Sequence changes in a minibinder against a putative cyanobacterial phosphoribosyltransferase

The target is a putative phosphoribosyltransferase from Cyanophyceae, possibly a single domain of it. The site comprises a β-strand with neighbouring helices, strands and loops. All structures and binding effects described here are computed predictions, and none has been measured.

Target sequence: MTKTRFRNRSEAGKLLASQLTQYANRPDVLVLGIPRGGVPVAAEVAAALNAPLDVCLVRKLGVPGHSELAMGAVAAGGFEVLNEELIDWMRISGHTIAEVADLELQELQHHDRIYRGENRR

Starting binder, 92 residues: EYKRIIIFVWDDDDSGHSVVGFAVMEAPSDYIEAAAARFAFHIMQRRDELAARLGDREEREEDEEDGEWQFYYFENEDVFFRVFYRHFRRRQ

Folding the sequences together gives this model.
């Protein structure tokens, strides 16, 4: 079998869509692309499935001083998930968590306005 | 309220290689953002693990297919999840 690579995200999206044909033409399906690279891929998937497409903005909550570590993530609308085990192990204060989360949420809301100009609920 | 089937699609290009994947989950329509945060955090936690497993697998795969297509099934409590991993060897 000859080796191949994806040449672009459109090609990848078409291949992903071929794995999702059971979801085609269903009224309860929503496709969410995660920017930046995920949006073109998601567009191909949504088109193939005849499903609505939207953008999902998320940001990592990094540990101060240890940017490679994530203590959580935040999504549009202010929803967040925390890695409680890491937070406890590193003794990260609630104040620090709130400070990082507020900063990342502000960045997320800025990018959300750039990508679509609407708030998510 | 009714439940939606949410198909998250992402392409992670932080290492000079793109990892393209999707996850399918069922969620109430008013929890979509919470589901997105859970999904994104799960992927961020698993990024290094996925890269290591795919790297090991690439070195030991006999088919030598350049596609490097691999599927993982992850099942979290409320998430059925399939990762479709592909290295794009050059940034464009």
């Amino acid at each position: 079998m000859t080796k191949t690579r994806f040449r672009n995200r459109s090609e990848a999206g078409k291949l992903l869509a071929s794995q999702l044909t059971q979801y085609a033409n269903r009224p309860d399906v929503l496709v969410l692309g995660i920017p930046r690279g995920g949006v073109p891929v998601a567009a191909e998937v949504a088109a193939a499935l005849n499903a609505p497409l939207d953008v999902c903005l998320v940001r990592k909550l990094g540990v101060p001083g240890h940017s490679e570590l994530a203590m959580g993530a935040v999504a549009a609308g202010g929803f967040e998930v925390l890695n409680e085990e890491l937070i406890d192990w590193m003794r990260i204060s609630g104040h620090t968590i709130a400070e990082v989360a507020d900063l990342e949420l502000q960045e997320l809301q800025h990018h959300d306005r750039i990508y679509r100009g609407e708030n998510r609920r | 309220e009714y439940k939606r089937i949410i198909i998250f699609v992402w392409d992670d290009d932080d290492s000079g290689h793109s990892v393209v994947g999707f996850a399918v989950m069922e969620a109430p329509s008013d929890y979509i953002e919470a589901a997105a945060a859970r999904f994104a955090f799960h992927i961020m936690q698993r990024r290094d693990e996925l890269a290591a497993r795919l790297g090991d697998r690439e070195e030991r795969e006999e088919d030598e297919e350049d596609g490097e297509w691999q599927f993982y099934y992850f099942e979290n409590e409320d998430v059925f999840f399939r990762v479709f991993y592909r290295h794009f060897r050059r940034r464009q």

The binder's first strand pairs with target Asp28 to Ile34, its second strand lies near target Ala12 to Tyr23, and its first helix reaches target Val58 to Asn83. Each candidate is made from, and compared with, the running best, initially the starting binder. All changes are in the binder, and target residues are labelled as such.

(1) The first candidate combines the loop changes p.Gly67His and p.Phe84Met. Gly67 has no steady target contact, while Phe84 rests on target Leu16. The variant is predicted to keep roughly its affinity and is not retained. Neither new residue engages the target, although binder Glu68 gains a salt bridge to target Arg5. The Phe84 contact appears dispensable in this combination.

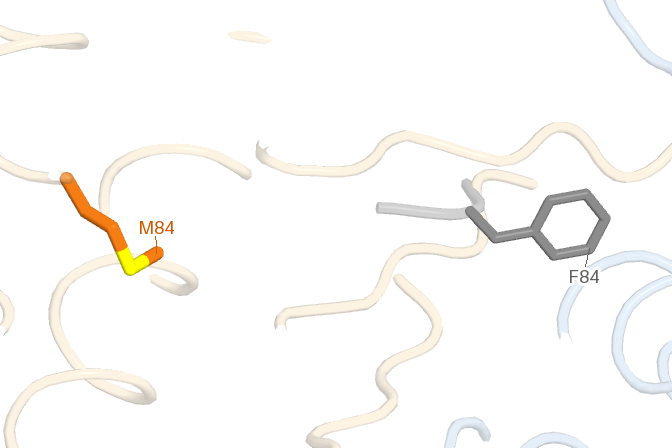
Binder p.Phe84Met, with the old binder laid onto the new pose and no target residue close enough to draw; close-ups show old side chains in gray, new ones in orange and target residues in blue. The close-ups each come from a single predicted structure, whose polar contacts are dashed; only those that persist from model to model count as bonds in the text.

(2) This candidate carries p.Glu33Met, p.Asp66Ser, p.Phe71Val and p.Arg86Tyr. Helical Glu33 touches target Ala76 and Phe79. In the loops, Asp66 contacts target Thr4 and forms a salt bridge and hydrogen bond with target Arg5, while Phe71 and Arg86 graze target Gln19 and Arg5, respectively. Modelled binding is essentially unchanged, so the running best stands. Met33 keeps only target Phe79, and the altered loop positions disengage. Exposed salt bridges compete with water, which may explain why this one is expendable.

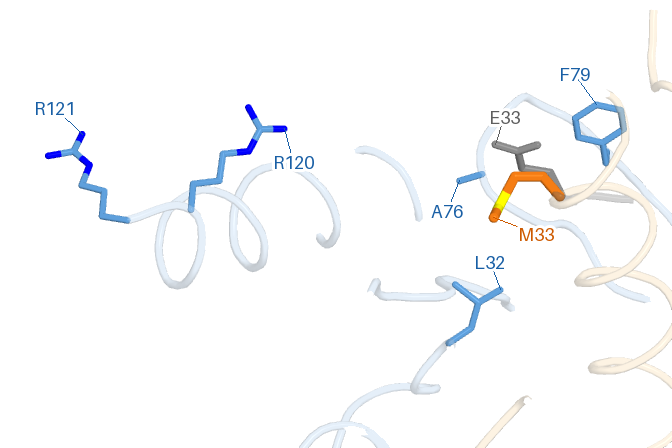
Binder p.Glu33Met with target Leu32, Ala76 and Phe79.

(3) Here p.Phe41Asn accompanies p.Arg89Pro. Helical Phe41 covers target Ala70, Met71, Gly72, Val81 and Asn83; loop residue Arg89 has no stable partner. The pair is classified as affinity-neutral in the prediction and is set aside. Asn41 retains target Gly72 and Val81 and hydrogen-bonds to target Asn83, while Pro89 stays free. That bond, with new contacts from binder Ile32 and Gln45, may offset the lost ring.

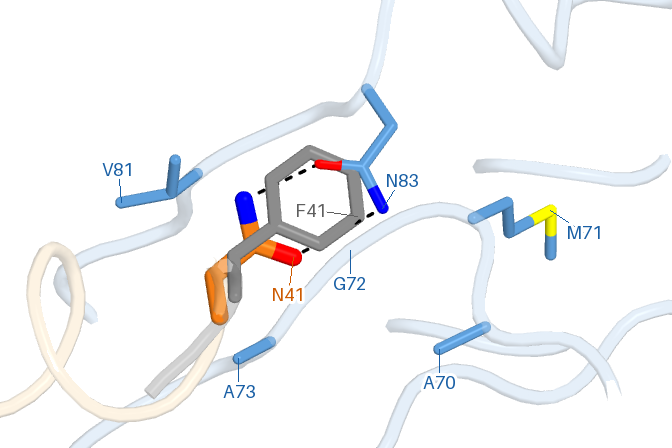
Binder p.Phe41Asn with target Ala70, Met71, Gly72, Val81 and Asn83.

(4) The changes are p.Met44Leu and p.Arg89Lys. Helical Met44 lies against target Lys60, and Arg89 is unengaged. Together they render the binder neither more nor less potent in the model, and neither is kept. Leu44 preserves the contact and Lys89 makes none. Either hydrophobic side chain can presumably lie along the lysine's aliphatic stem.

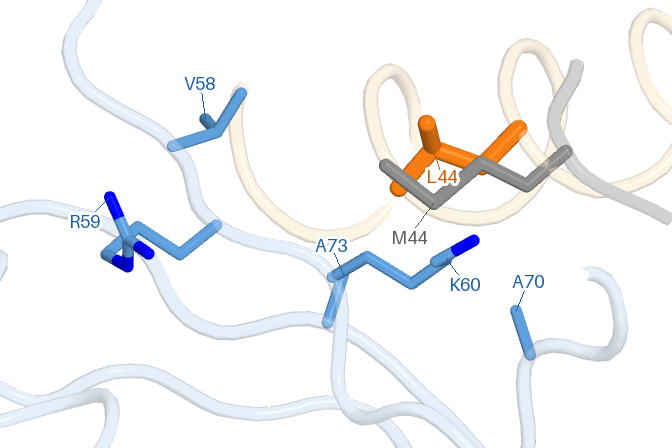
Binder p.Met44Leu with target Val58, Arg59 and Lys60.

(5) Both p.Ile5Thr and p.Asp11Ala fall in the first strand. Ile5 touches target Tyr23 and Val29 and pairs through its backbone with target Asp28 and Leu30. Asp11 touches target Gly37 and forms a salt bridge with target Arg9. The variant gains predicted affinity and becomes the running best. Thr5 preserves the isoleucine's contacts and adds hydrogen bonds to target Arg26 and Asp28; Ala11 keeps Gly37 but loses the bridge. Threonine plausibly suits this polar margin by combining a strand-favoring branched shape with a hydroxyl, although neither change is tested alone.

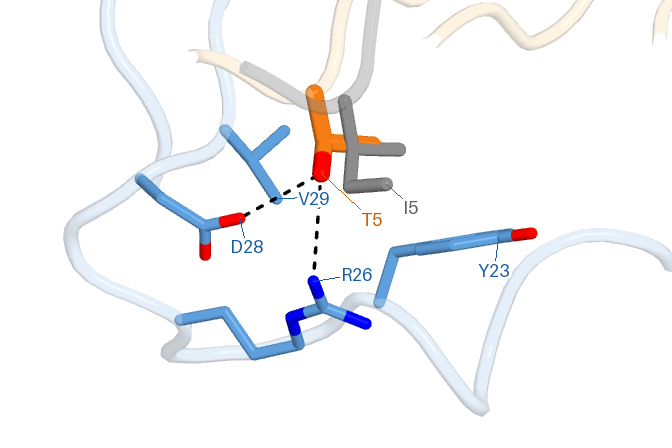
Binder p.Ile5Thr with target Tyr23, Arg26, Asp28 and Val29.

(6) This candidate pairs the loop changes p.Trp69His and p.Arg86Tyr. In the running best, Trp69 has no steady contact and Arg86 leans on target Phe6. Carrying both, the binder is about unchanged in computed binding, and they are dropped. His69 remains free and Tyr86 keeps the same partner, so the interface gains nothing evident.

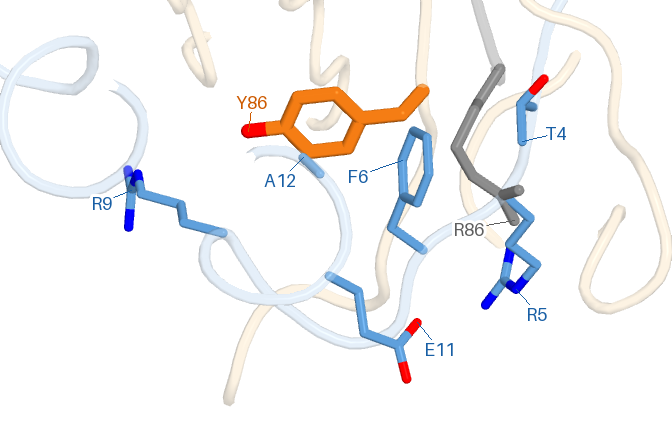
Binder p.Arg86Tyr with target Arg5, Phe6 and Arg9.

(7) The candidate combines p.Arg4Asn, p.Met44Pro, p.Asp48Tyr and p.His87Asn. Strand residue Arg4 hydrogen-bonds to the backbone of target Asp28 and Val29, and Met44 meets target Lys60. Helical Asp48 and loop His87 lack partners. The set is predicted to be affinity-reducing and is discarded. Asn4 only brushes target Asp28, the other new residues make no steady contact, and the shifted pose separates binder Ile6 from target Leu30. Asparagine may be too short to replace arginine, and proline may distort the helix.

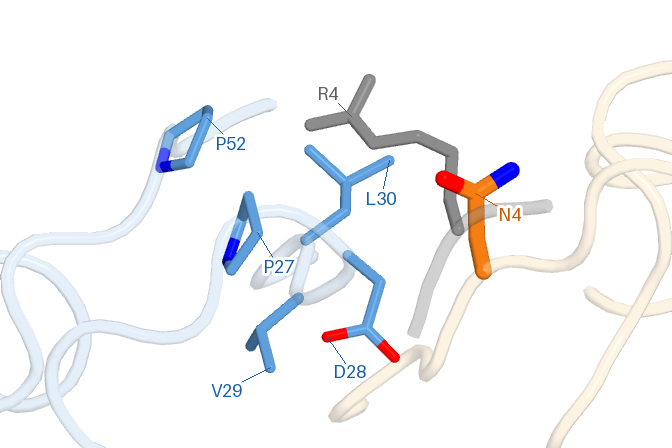
Binder p.Arg4Asn with target Asp28, Val29 and Leu30.

(8) Next come p.Ile7Tyr, p.Ala36Trp, p.Glu64Lys and p.Phe84Ile. Ile7 sits among target Leu20, Tyr23, Val29 and Val31, its backbone paired with target Leu30 and Leu32. Helical Ala36 grazes target Cys56 and Val58. In the loops, Glu64 is free and Phe84 touches target Leu15, Leu16 and Gln19. These changes render the binder far less potent in the prediction and are rejected. The complex cannot be modelled reliably, so new contacts are unknown. Crowding by the large rings at positions 7 and 36 is a possible cause.

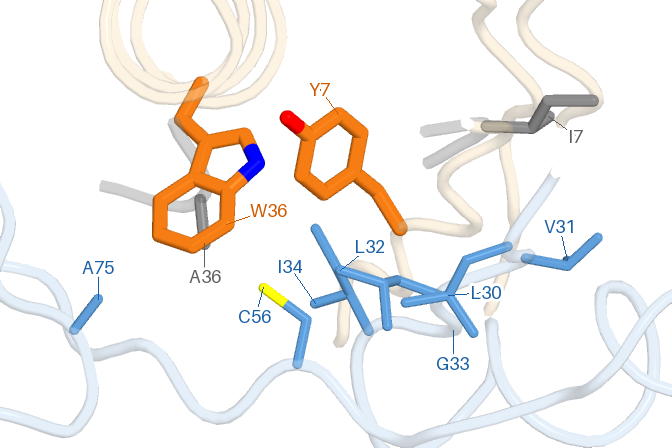
Binder p.Ile7Tyr and p.Ala36Trp, with the variant laid onto the earlier design's pose, beside target Val31, Leu32, Ile34 and Cys56.

(9) This candidate carries p.Ala34His and p.Glu59Gln. Helical Ala34 touches target Phe79, and loop Glu59 has no partner. The variant is expected to keep about the same affinity and is not adopted. His34 still meets target Phe79 and Gln59 stays free, while the pose moves and binder Arg86 leaves target Phe6. Position 34 seems to have room for a ring without profiting from it.

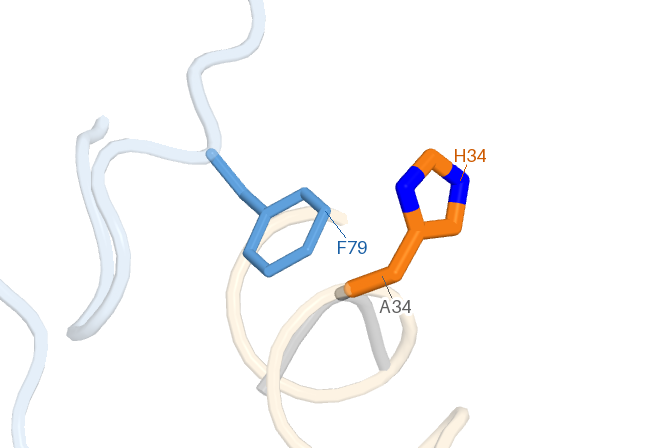
Binder p.Ala34His with target Phe79.

(10) The changes are p.Ala11Phe and p.Glu58Lys. Ala11 touches target Gly37, and loop Glu58 skims target Met1 and Lys3. Relative to the running best, modelled binding is much the same, and neither change is retained. Phe11 additionally reaches target Arg9, Ala12 and Val41, Lys58 is free, and binder Asp13 forms a salt bridge with target Arg5. The pose also shifts, costing binder Ile6 its contact with target Leu30 and binder Arg86 its contact with target Phe6, so gains and losses may cancel.

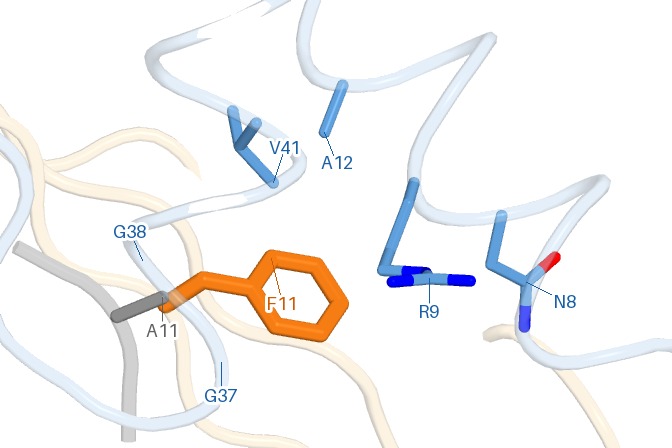
Binder p.Ala11Phe with target Arg9, Ala12, Gly37 and Val41.

(11) Here p.Ser18Leu joins p.Ala40Phe. Loop Ser18 has no steady contact, and helical Ala40 touches only target Val58. The pair is classified as affinity-enhancing in the model and becomes the running best. Leu18 reaches target Asn8 and Arg9, while Phe40 spans target Ile34, Val58, Arg59 and Lys60. In the adjusted pose, binder Val9 gains target Leu16 and binder Arg86 leaves target Phe6. Both larger side chains probably bury surface previously left open, but their shares cannot be separated.

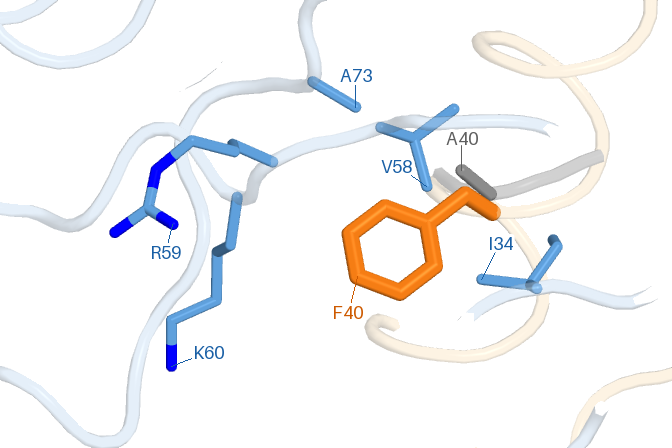
Binder p.Ala40Phe with target Ile34, Val58, Arg59 and Lys60.

(12) The candidate combines p.Arg4His, p.Leu18Trp, p.Phe40Ile and p.Gln45His. Arg4, Leu18 and Phe40 hold the contacts described above, and helical Gln45 grazes target Ala70 and Asn83. The changes render the binder less potent in the prediction and are dropped. His4 loses the hydrogen bonds, and Ile40 no longer reaches target Arg59 or Lys60. Trp18 keeps the leucine's partners and His45 settles on target Ala70. Elsewhere some packing is gained, but binder Asp13 loses a salt bridge to target Arg9. Reduced reach at positions 4 and 40 is a plausible explanation.

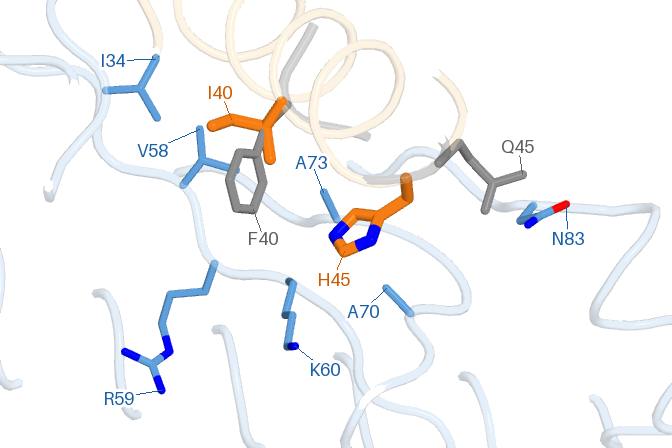
Binder p.Phe40Ile and p.Gln45His with target Ile34, Val58, Lys60, Ala70 and Asn83.

(13) This candidate carries p.Ile7Val, p.Phe22Glu, p.Glu33Asp and p.Trp69Tyr. Ile7 occupies its hydrophobic patch, second-strand Phe22 covers target Leu16 and Leu20, Glu33 meets target Ala76 and Phe79, and Trp69 now touches target Ala12 and Leu15. The variant loses predicted affinity and is not kept. Val7 preserves the backbone pairing, but its side chain reaches only target Val31. Glu22 retains only target Leu16, Asp33 keeps both partners, and Tyr69 disengages. Thinner hydrophobic packing and a charge placed beside leucine are likely contributors.

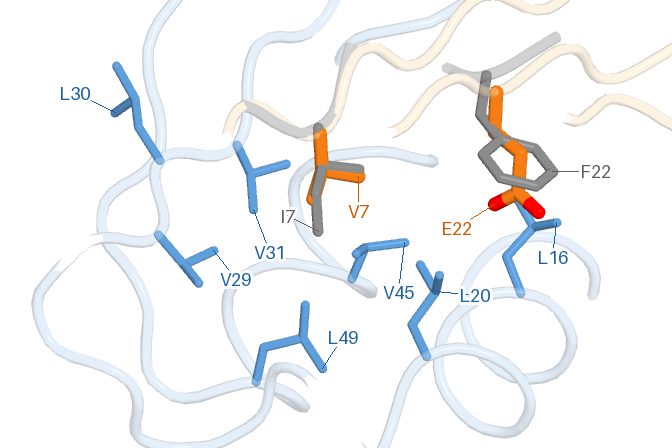
Binder p.Ile7Val and p.Phe22Glu with target Leu16, Leu20, Val29 and Val31.

(14) The changes are p.Arg4Val, p.Phe8Met, p.Ala11Gln and p.Glu33Ile. Arg4 bonds to the target backbone, strand residue Phe8 lies on target Leu32, Ala11 on target Gly37, and Glu33 on target Ala76 and Phe79. Carrying these changes, the binder is impaired in computed binding, and the running best stands. Met8 adds target Ile34 and Gln11 hydrogen-bonds to target Arg9, but Ile33 loses target Ala76 and Val4 lacks the arginine's bonds. The pose shifts, breaking the bond from binder Thr5 to target Asp28 and parting binder Ile6 from target Leu30. This end of the strand may have loosened.

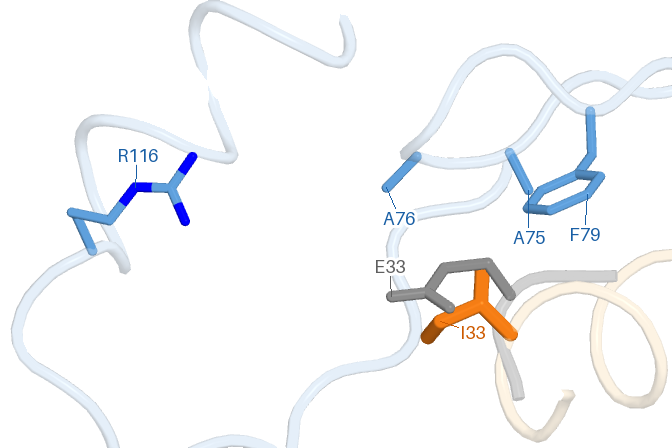
Binder p.Glu33Ile with target Ala75, Ala76 and Phe79.

(15) This candidate combines p.Thr5Val, p.Glu33Ser, p.Phe40Gly and p.Arg86Asp. Thr5 hydrogen-bonds to target Arg26 and Asp28, Glu33 and Phe40 hold their earlier contacts, and Arg86 now touches target Leu15. The predicted classification is affinity-reducing, and the set is rejected. Val5 keeps the packing and backbone pairing but lacks the hydroxyl's bonds. In a shifted pose, Gly40 only skims target Val58 and Asp86 is free, while Ser33 keeps target Phe79 and bonds to the backbone of target Ala76. Losing the hydroxyl and ring probably outweighs that gain.

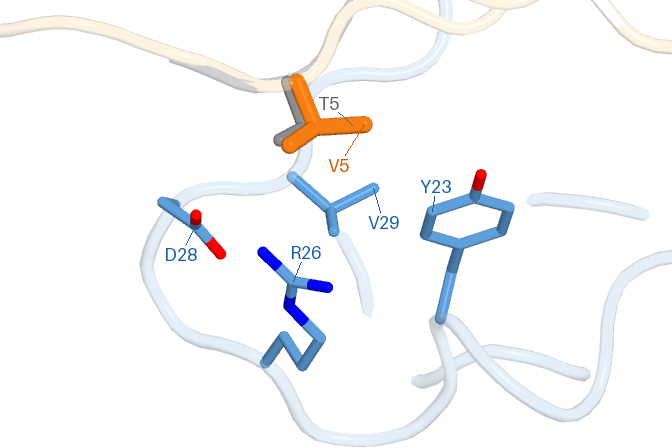
Binder p.Thr5Val with target Tyr23, Arg26, Asp28 and Val29.

(16) The candidate carries p.Tyr31Gln, p.Ala36Gly, p.Asp78Gly and p.Val79Ile. Helical Ala36 rests on target Cys56; the other positions lie in loops without steady target contact. The changes render the binder more potent in the model, and all enter the running best. The loop residues remain free and Gly36 only grazes target Cys56 and Val58. Binder Phe8 gains target Cys56, while binder Phe22 loses target Leu20. These contacts do not clearly explain the improvement.

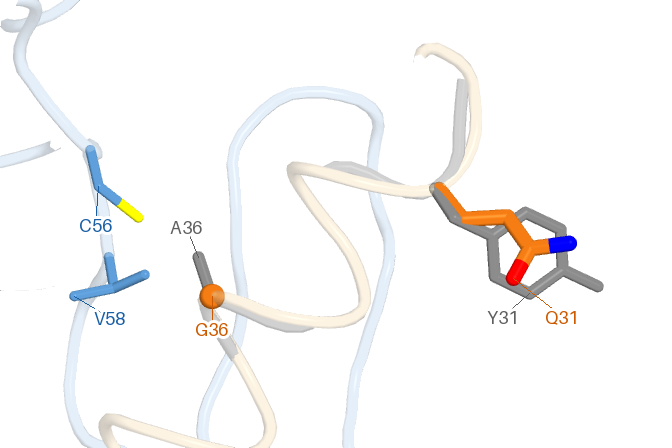
Binder p.Ala36Gly and p.Tyr31Gln with target Cys56 and Val58.

(17) The changes are p.Ile7Gln, p.Val9Thr, p.Leu18Lys and p.Val20Pro. Ile7 holds its patch and backbone pairing. Val9 touches target Leu16, Val41 and Ala42 and pairs with target Leu32 and Ile34. Leu18 meets target Asn8 and Arg9, and second-strand Val20 grazes target Ala12, Leu16 and Val41. The variant suffers a large loss of predicted affinity and is discarded. Gln7 and Thr9 lose their backbone pairing, touching only target Leu32 and Ile34, respectively. Lys18 disengages and Pro20 meets target Phe6. Binder Arg4 now pairs with target Asp28 and Leu30, close to the like-charged target Arg26. This suggests a slipped strand register, perhaps because polar side chains fit the hydrophobic patch poorly and proline disturbs the adjacent strand.

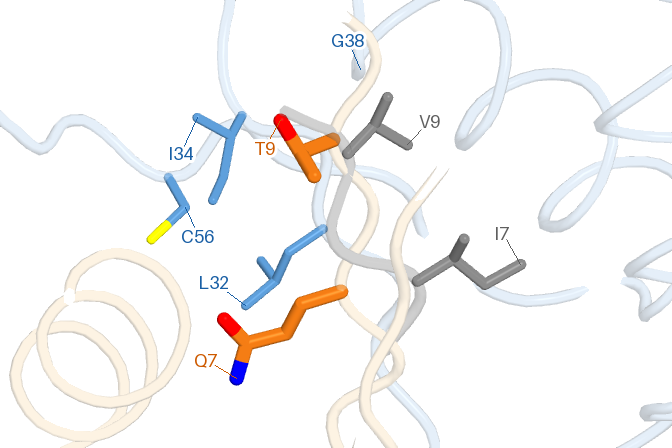
Binder p.Val9Thr and p.Ile7Gln, with the old binder laid onto the new pose, beside target Leu32, Ile34, Gly38 and Cys56.

The overall best is candidate 16, which accumulates p.Ile5Thr, p.Asp11Ala, p.Ser18Leu, p.Tyr31Gln, p.Ala36Gly, p.Ala40Phe, p.Asp78Gly and p.Val79Ile. It is predicted to bind far better than the starting binder, with a confidently modelled interface.

Final binder: EYKRTIIFVWADDDSGHLVVGFAVMEAPSDQIEAAGARFFFHIMQRRDELAARLGDREEREEDEEDGEWQFYYFENEGIFFRVFYRHFRRRQ

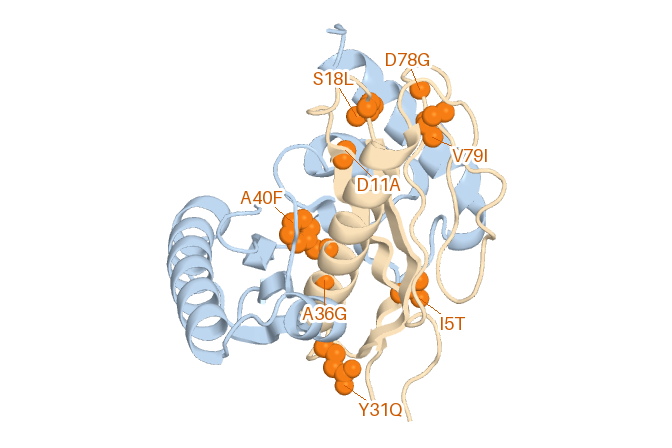
The whole final complex, with the target in pale blue, the binder in pale orange and side chains that differ from the start as orange spheres.

Because changes always come in groups, preferences at single positions are inferences. The predictions favor a binder strand paired with target Asp28 to Ile34 through binder positions 5, 7 and 9. Aliphatic Ile7 and Val9 suit the hydrophobic surface of target Leu16, Leu20, Val29, Val31 and Val41, with binder Ile6, Phe8 and Trp10 covering target Leu30, Leu32 and Ile34. At the polar end, the models favor a long hydrogen-bond donor at binder position 4 and a branched, hydroxyl-bearing residue at position 5.

Around this strand, they favor an aromatic ring at binder position 40, spanning target Ile34 and Val58 to Lys60, and hydrophobic residues at position 18, beside target Asn8 and Arg9, and position 22, beside target Leu16. Binder position 36 appears best kept small, whereas positions 11, 34 and 41 and the loop contacts from position 66 onward tolerate some variety. The predictions disfavor combinations that shrink, enlarge or add polarity to binder Ile7, replace Arg4, trim Phe40, put a charge at position 22, or introduce proline into the contacting helix or second strand.